User: Which surface does this minibinder cover on its target, a bacterial polymerase beta nucleotidyltransferase domain-containing protein?

Target sequence: MYKRKLSDMDKKEFINTISDIICLKKDMMFAYIFGSFISKDEFNDIDIGVYINDIEEGTILKYELELECELEAIIRIPVDVRIINNAPISFVYNILRNKVLILDNDKDLRSDFEGLIYKKYFDIQYLRNEYLREIVNAAI

Starting binder, 67 residues: SEEAILKYKRKLAKKLIKYIDELPPPDLKYYYFVVYGIDPSKAKAISLSDEEKEKIKKELEKFLEEN

This is the structural model for those sequences.
Amino acid sequence: MYKRKLSDMDKKEFINTISDIICLKKDMMFAYIFGSFISKDEFNDIDIGVYINDIEEGTILKYELELECELEAIIRIPVDVRIINNAPISFVYNILRNKVLILDNDKDLRSDFEGLIYKKYFDIQYLRNEYLREIVNAAI
Amino acid sequence: SEEAILKYKRKLAKKLIKYIDELPPPDLKYYYFVVYGIDPSKAKAISLSDEEKEKIKKELEKFLEEN
């Protein structure tokens, strides 16, 4: 178990270094840091969510691993990259609740994406509550 | 080198285990590379049942324990 502690200043320096590297990726539209690195005193790795223009199925895992290896070679801390274009709604919603935006190459695209995630998340919560109410009513 | 390939396979295995329910079938075929040494481009991308995904996770976990 690799629990790490860094000062806020040191964390900011790692964030800036990551941002400097990924800003060179022309296909990356925006990116967030999330997870224990930003939310807790101790963390195992740095979690990065990325939105990639024109990403294709079959290339997702390769892209994520290559970027992880590139970043780890420089910062010497384990990195977990997740392409979020089509990630589960609840996973992305939890990112959006507590994240640091580290790249934003298309503000309108990012705003539309975030808005769609919030809409879909709350629509799912409504449908789940409706279903549970129907189950309770049927059991009576 | 064999050491470099093994390191890459270990990283792939950990990622496949973590995201087995989120990755599309074309990306899941990397499991064939980790477990059987088969070029992913030669494997067919197939949709997997929950039972098949659980079996694959067990095989990947065994790979990590043994390598």

Advisor: The site centres on a target helix bearing the hydrophobic Ile60, Leu61 and Leu65 and the acidic Glu64, Glu68 and Glu72. It extends to Glu57 and Gly58 in the preceding loop, a strand from Val79 to Arg82, and Pro88 in a later loop. All structures and binding effects discussed here are inferred by computation, not observed in experiments.

User: What does E22V do to the starting binder?

Advisor: It is predicted to be tolerated, with no real gain, so the starting design stays. Neither glutamate nor valine at this loop position gives a reliable placement on the target, leaving no contacts to compare.

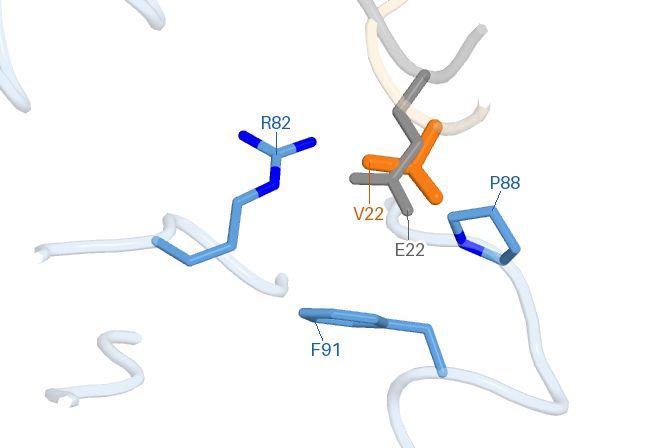
E22V, with the old side chain in gray, the new one in orange, and target residues Arg82, Pro88 and Phe91 in blue. Dashes in these pictures mark polar contacts in a single prediction; the discussion ignores those that don't recur across predictions.

User: And E22D, at the same position?

Advisor: This variant is expected to bind about as well as the start, and it is not kept. The shorter aspartate retains the negative charge and rests against the target's Pro88, a contact that brings no evident benefit.

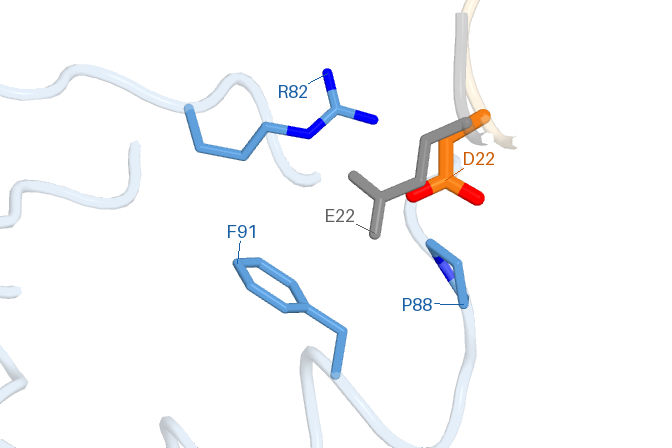
E22D, shown with target residues Arg82, Pro88 and Phe91.

User: What about Y19R?

Advisor: The variant is expected to be a far stronger binder and becomes the best design so far. Where the starting design has no dependable docking position, Arg19 in the binder's first helix now forms a salt bridge with the target's Glu64. It also lies against the target's Arg82, despite their shared positive charge. A long, basic side chain plausibly helps settle the binder on this acidic helix.

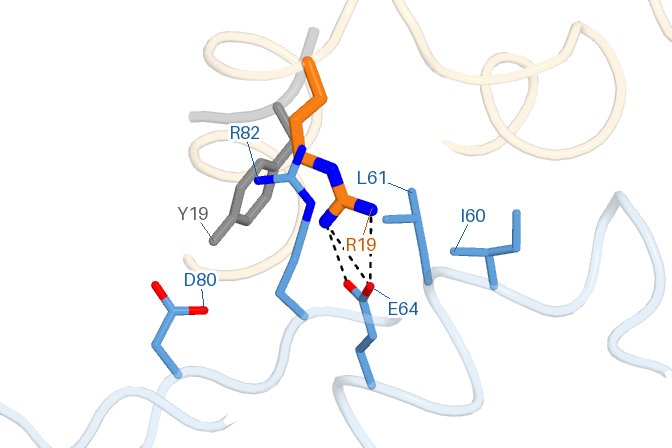
Y19R, with target residues including Glu64, Asp80 and Arg82.

User: With Arg19 in place, how does K11G fare?

Advisor: It is predicted to be damaging and is dropped. Lys11, in the binder's first helix, lies against the target's Leu65 and pairs with Glu68 and Glu72. Glycine only grazes Leu65, and the salt bridge from binder Lys7 to Glu72 disappears too. The lost charge pairing probably matters, and glycine may also loosen the helix.

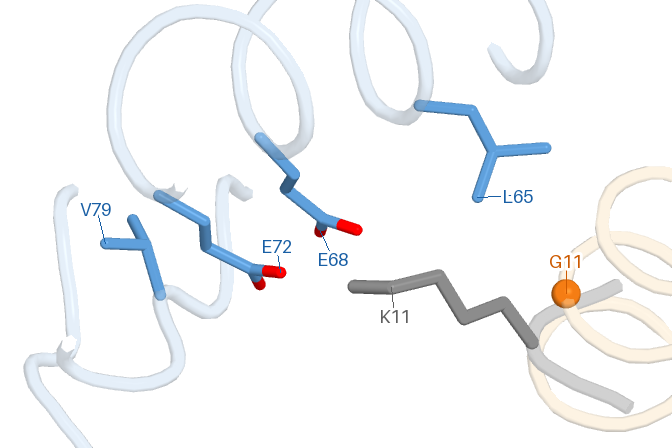
K11G, shown with target residues Leu65, Glu68, Glu72 and Val79.

User: What happens next door with L12K?

Advisor: A much weaker binder is expected, so leucine stays. The binder's Leu12 nestles against the target's Leu61 and Leu65, whereas the lysine variant cannot be placed with confidence. Although the surrounding surface is acidic, this spot is hydrophobic, and burying a charge there is likely costly.

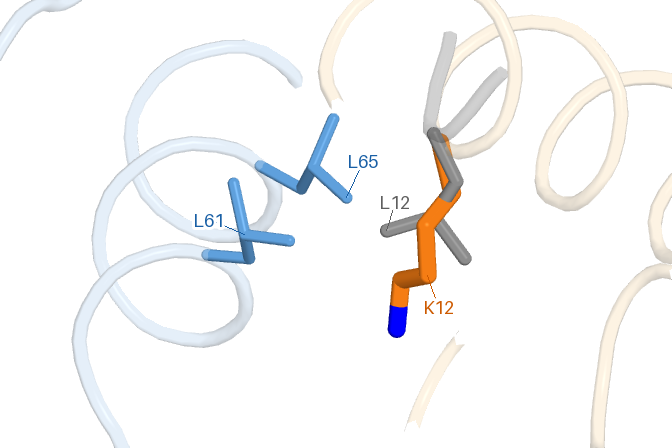
L12K, beside target residues Leu61 and Leu65.

User: How does I46K compare?

Advisor: This change is predicted to be advantageous, and it joins Y19R in the best design so far. Position 46 lies in a binder loop, where neither isoleucine nor lysine keeps a consistent contact with the target. The contacts therefore do not explain the gain.

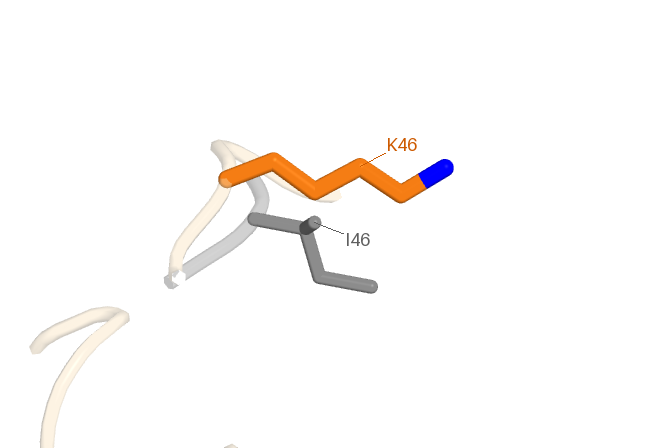
I46K, with no target residue near enough to be drawn.

User: What does D27Y do on that background?

Advisor: It is predicted to be severely damaging and is not kept. Asp27, in the binder's second helix, hydrogen bonds to the target backbone at Gly58, Thr59 and Ile60. Tyrosine bonds to the backbone of Glu57 and Gly58 instead. Some contacts appear elsewhere, but binder Leu12 and Leu16 lose the target's Leu61, and binder Pro24 loses Ile60. A small carboxylate suits the exposed backbone amides at the start of a helix, and the bulky ring probably disturbs that fit.

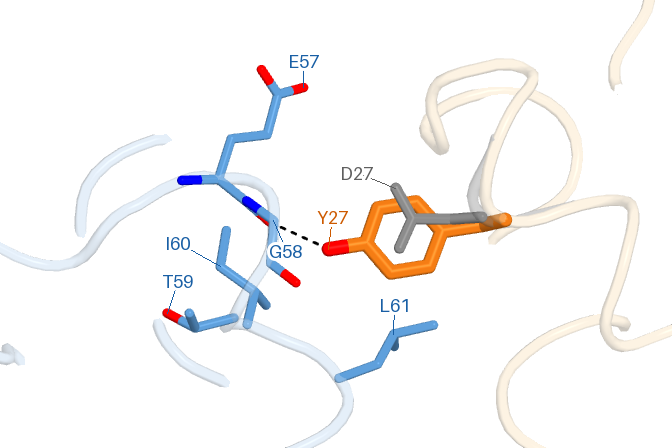
D27Y, with the old binder laid onto the new pose and target residues Glu57 through Leu61 drawn.

User: What if R19Y restores the original tyrosine, now that Lys46 is present?

Advisor: That variant is expected to be a far weaker binder, so arginine remains. Tyrosine hydrogen bonds to the target's Asp80 and touches Asp80 and Arg82, but the salt bridge to Glu64 is gone. Binder Asp27 also loses its bond to the target's Thr59 backbone. Added packing by binder Lys11 and Lys15 apparently cannot compensate.

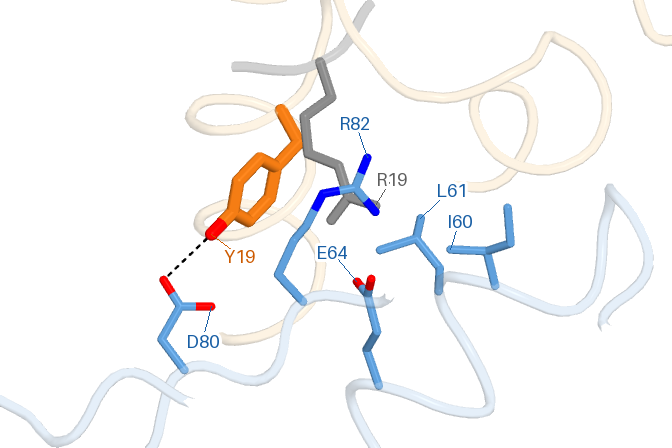
R19Y, with target residues including Glu64, Asp80 and Arg82.

User: And E22W?

Advisor: The change is predicted to be highly damaging and is discarded. In the best design so far, Glu22 forms a salt bridge with the target's Arg82 and touches Pro88. Tryptophan lies against the target's Ala87 and Pro88 but gives up the charge pair, and binder Arg19 loses contact with Arg82. Valine also lacks the charge, yet is tolerated in the starting design, perhaps because that design has no settled interface to disrupt.

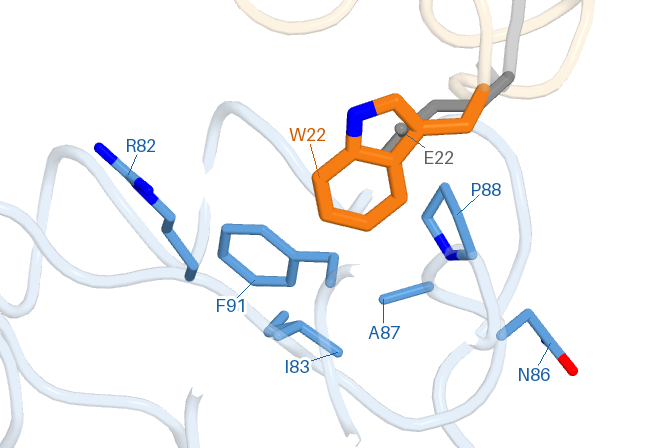
E22W, with target residues including Arg82, Ala87 and Pro88.

User: How does K15L turn out?

Advisor: It is expected to give a much weaker binder, and lysine is retained. From the binder's first helix, Lys15 runs along the target's Leu61 and Leu65, forms salt bridges with Glu64, Glu68 and Asp80, and hydrogen bonds to the Val81 backbone. With leucine, no reliable binding arrangement emerges. Leucine can mimic the hydrocarbon stem of lysine but not its charged tip, which seems to anchor this region.

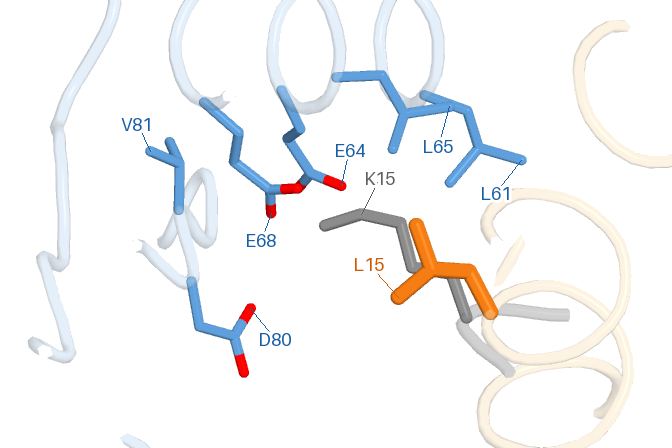
K15L, with target residues including Glu64, Glu68, Asp80 and Val81.

User: What is the effect of P24M?

Advisor: It is predicted to be very damaging, so the best design so far stands. The binder's loop residue Pro24 sits against the target's Glu57 and Ile60, while methionine only brushes Glu57. Binder Leu23 and Pro26 lose their packing, and the target's Gly58 backbone bonds to binder Lys29 and Tyr30 in place of Asp27. Proline's rigid ring may hold this whole stretch in shape.

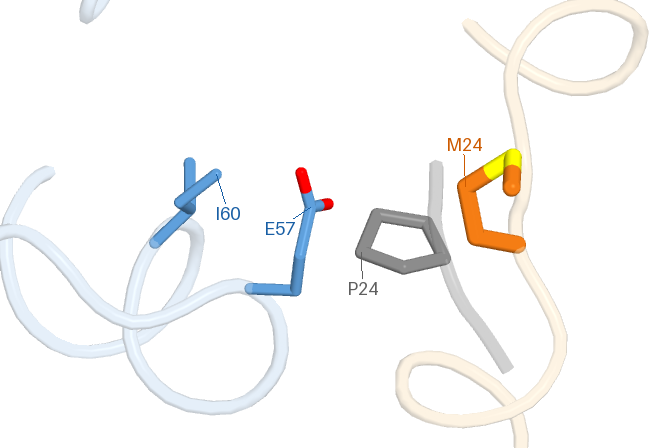
P24M, beside target residues Glu57 and Ile60.

User: What about R19M?

Advisor: A far weaker binder is expected, and the variant is set aside. Methionine reaches the target's Glu64 and Arg82 but cannot form arginine's salt bridge. Removing the positive charge next to Arg82 might seem helpful, yet the result suggests that pairing with Glu64 is worth more.

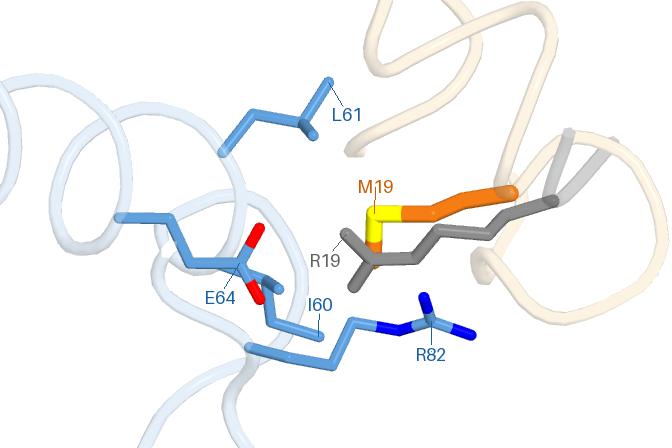
R19M, shown with target residues Ile60, Leu61, Glu64 and Arg82.

User: How does K7Y fare?

Advisor: This variant is expected to be a stronger binder and becomes the best design so far, keeping Y19R and I46K. In the binder's first helix, Lys7 forms a salt bridge with the target's Glu72. Tyrosine both hydrogen bonds to that glutamate and lies against it, while binder Lys11 gains a bond to the target's Val79 backbone. Since Lys11 also pairs with Glu72, packing may be more useful than another charge at position 7.

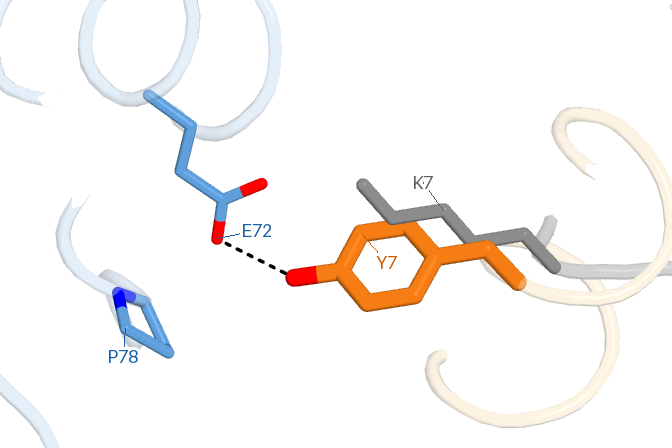
K7Y, beside target residues Glu72 and Pro78.

User: From there, what does P24Y do?

Advisor: It is predicted to be strongly damaging, and proline stays. Tyrosine keeps contact with the target's Glu57 but not Ile60. Binder Leu16 and Leu23 come away from the target's Leu61, and binder Pro26 from Glu57. As with methionine, the losses spread to neighbours, consistent with proline shaping the loop.

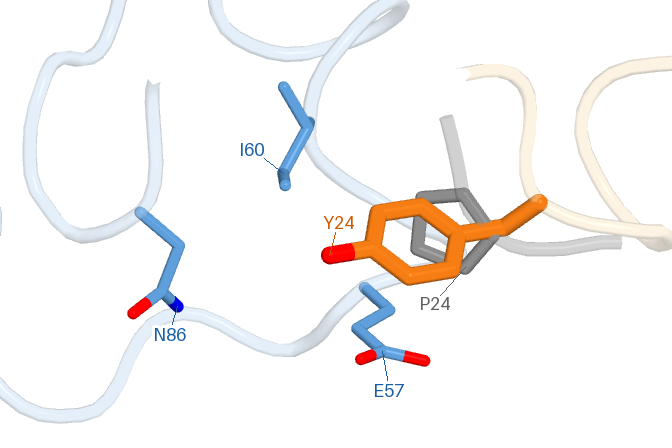
P24Y, shown with target residues Glu57, Ile60 and Asn86.

User: And R19K?

Advisor: Lysine is expected to make a weaker binder, so it is not adopted. It keeps the salt bridge with the target's Glu64 and the contact with Arg82, which may be why it costs less than tyrosine or methionine. Binder Tyr7 loses its packing against the target's Glu72, but the local contacts do not explain the preference for arginine. Binder Lys18 gains a salt bridge to the target's Asp80, as it does in several other variants predicted to bind more weakly.

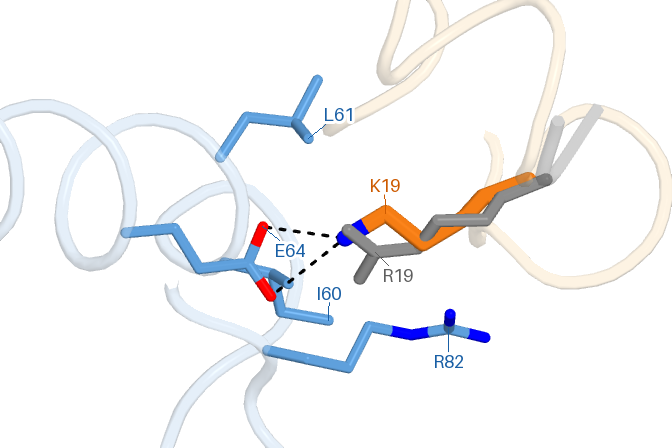
R19K, shown with target residues Ile60, Leu61, Glu64 and Arg82.

User: What happens with P26A?

Advisor: The change is predicted to be tolerated, without an advantage, and is not carried forward. Proline and alanine both touch the target's Glu57 from the binder's second helix, so a small side chain appears sufficient here.

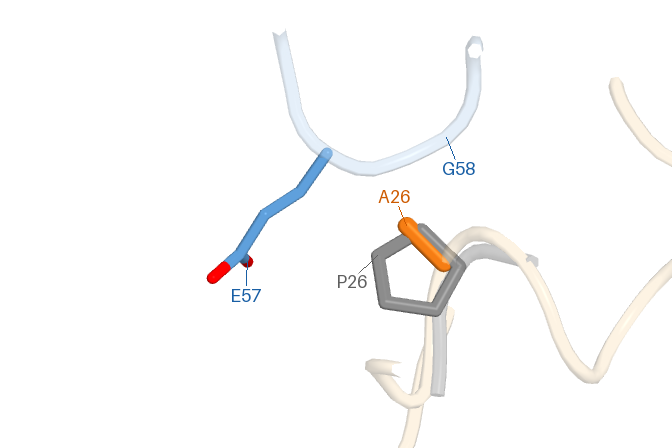
P26A, beside target residues Glu57 and Gly58.

User: How does D27Y behave with Tyr7 present?

Advisor: Again a far weaker binder is expected, and aspartate stays. Here the binder's Asp27 hydrogen bonds to the target backbone from Gly58 through Leu61. Tyrosine trades that for a backbone bond to Glu57 and contact with Leu61, while binder Leu23, Pro24 and Pro26 each lose packing. The repeated result supports the idea that aspartate caps the target helix.

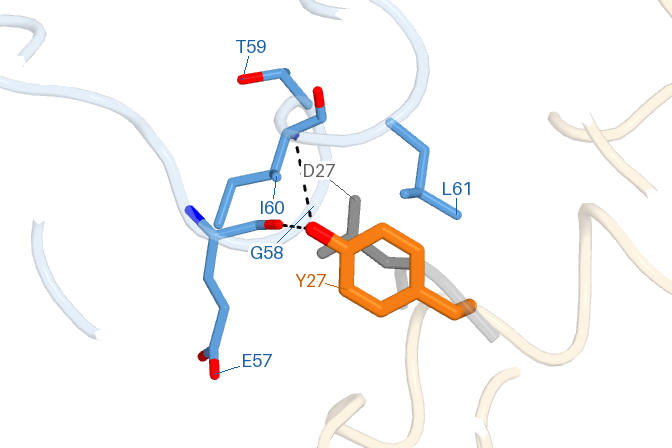
D27Y, shown with target residues Glu57 through Leu61.

User: Which design is best overall, and what does this target want from a binder?

Advisor: The best is K7Y/Y19R/I46K, which has a confidently modelled interface and is expected to be a far stronger binder than the start.

Its sequence is: SEEAILYYKRKLAKKLIKRIDELPPPDLKYYYFVVYGIDPSKAKAKSLSDEEKEKIKKELEKFLEEN

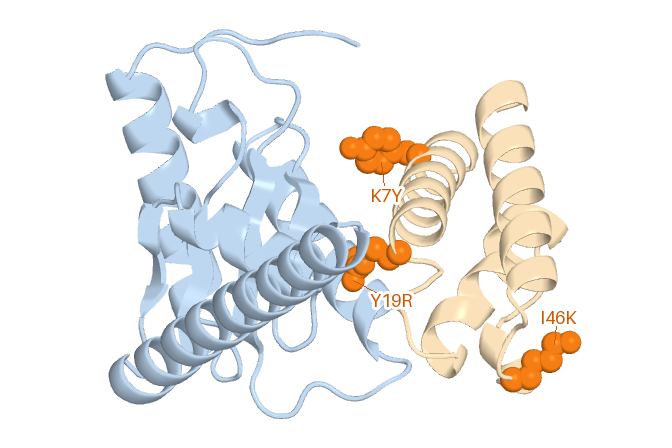
The whole final complex, with the target in pale blue, the binder in pale orange, and side chains that differ from the start as orange spheres.

The predictions favor a binder helix with long, basic side chains facing the target's acids: Lys11 toward Glu68 and Glu72, Lys15 among Glu64, Glu68 and Asp80, and Arg19, in preference to lysine, toward Glu64. At the edges, they favor tyrosine at binder position 7 against the target's Glu72, and glutamate over tryptophan at 22 beside Arg82. Lysine at 46 is favored for reasons the interface does not reveal.

The target's Leu61 and Leu65 call for hydrophobic cover, supplied in the model by binder Tyr8, Leu12, Leu16, Leu23 and Tyr30, though only Leu12 is varied here. Near the start of the target helix, the predictions favor the binder's rigid Pro24 and compact, hydrogen-bonding Asp27, while position 26 accepts alanine. They argue against putting a charge at binder position 12, removing the positive charge at 11, 15 or 19, and introducing bulky side chains at 22, 24 or 27.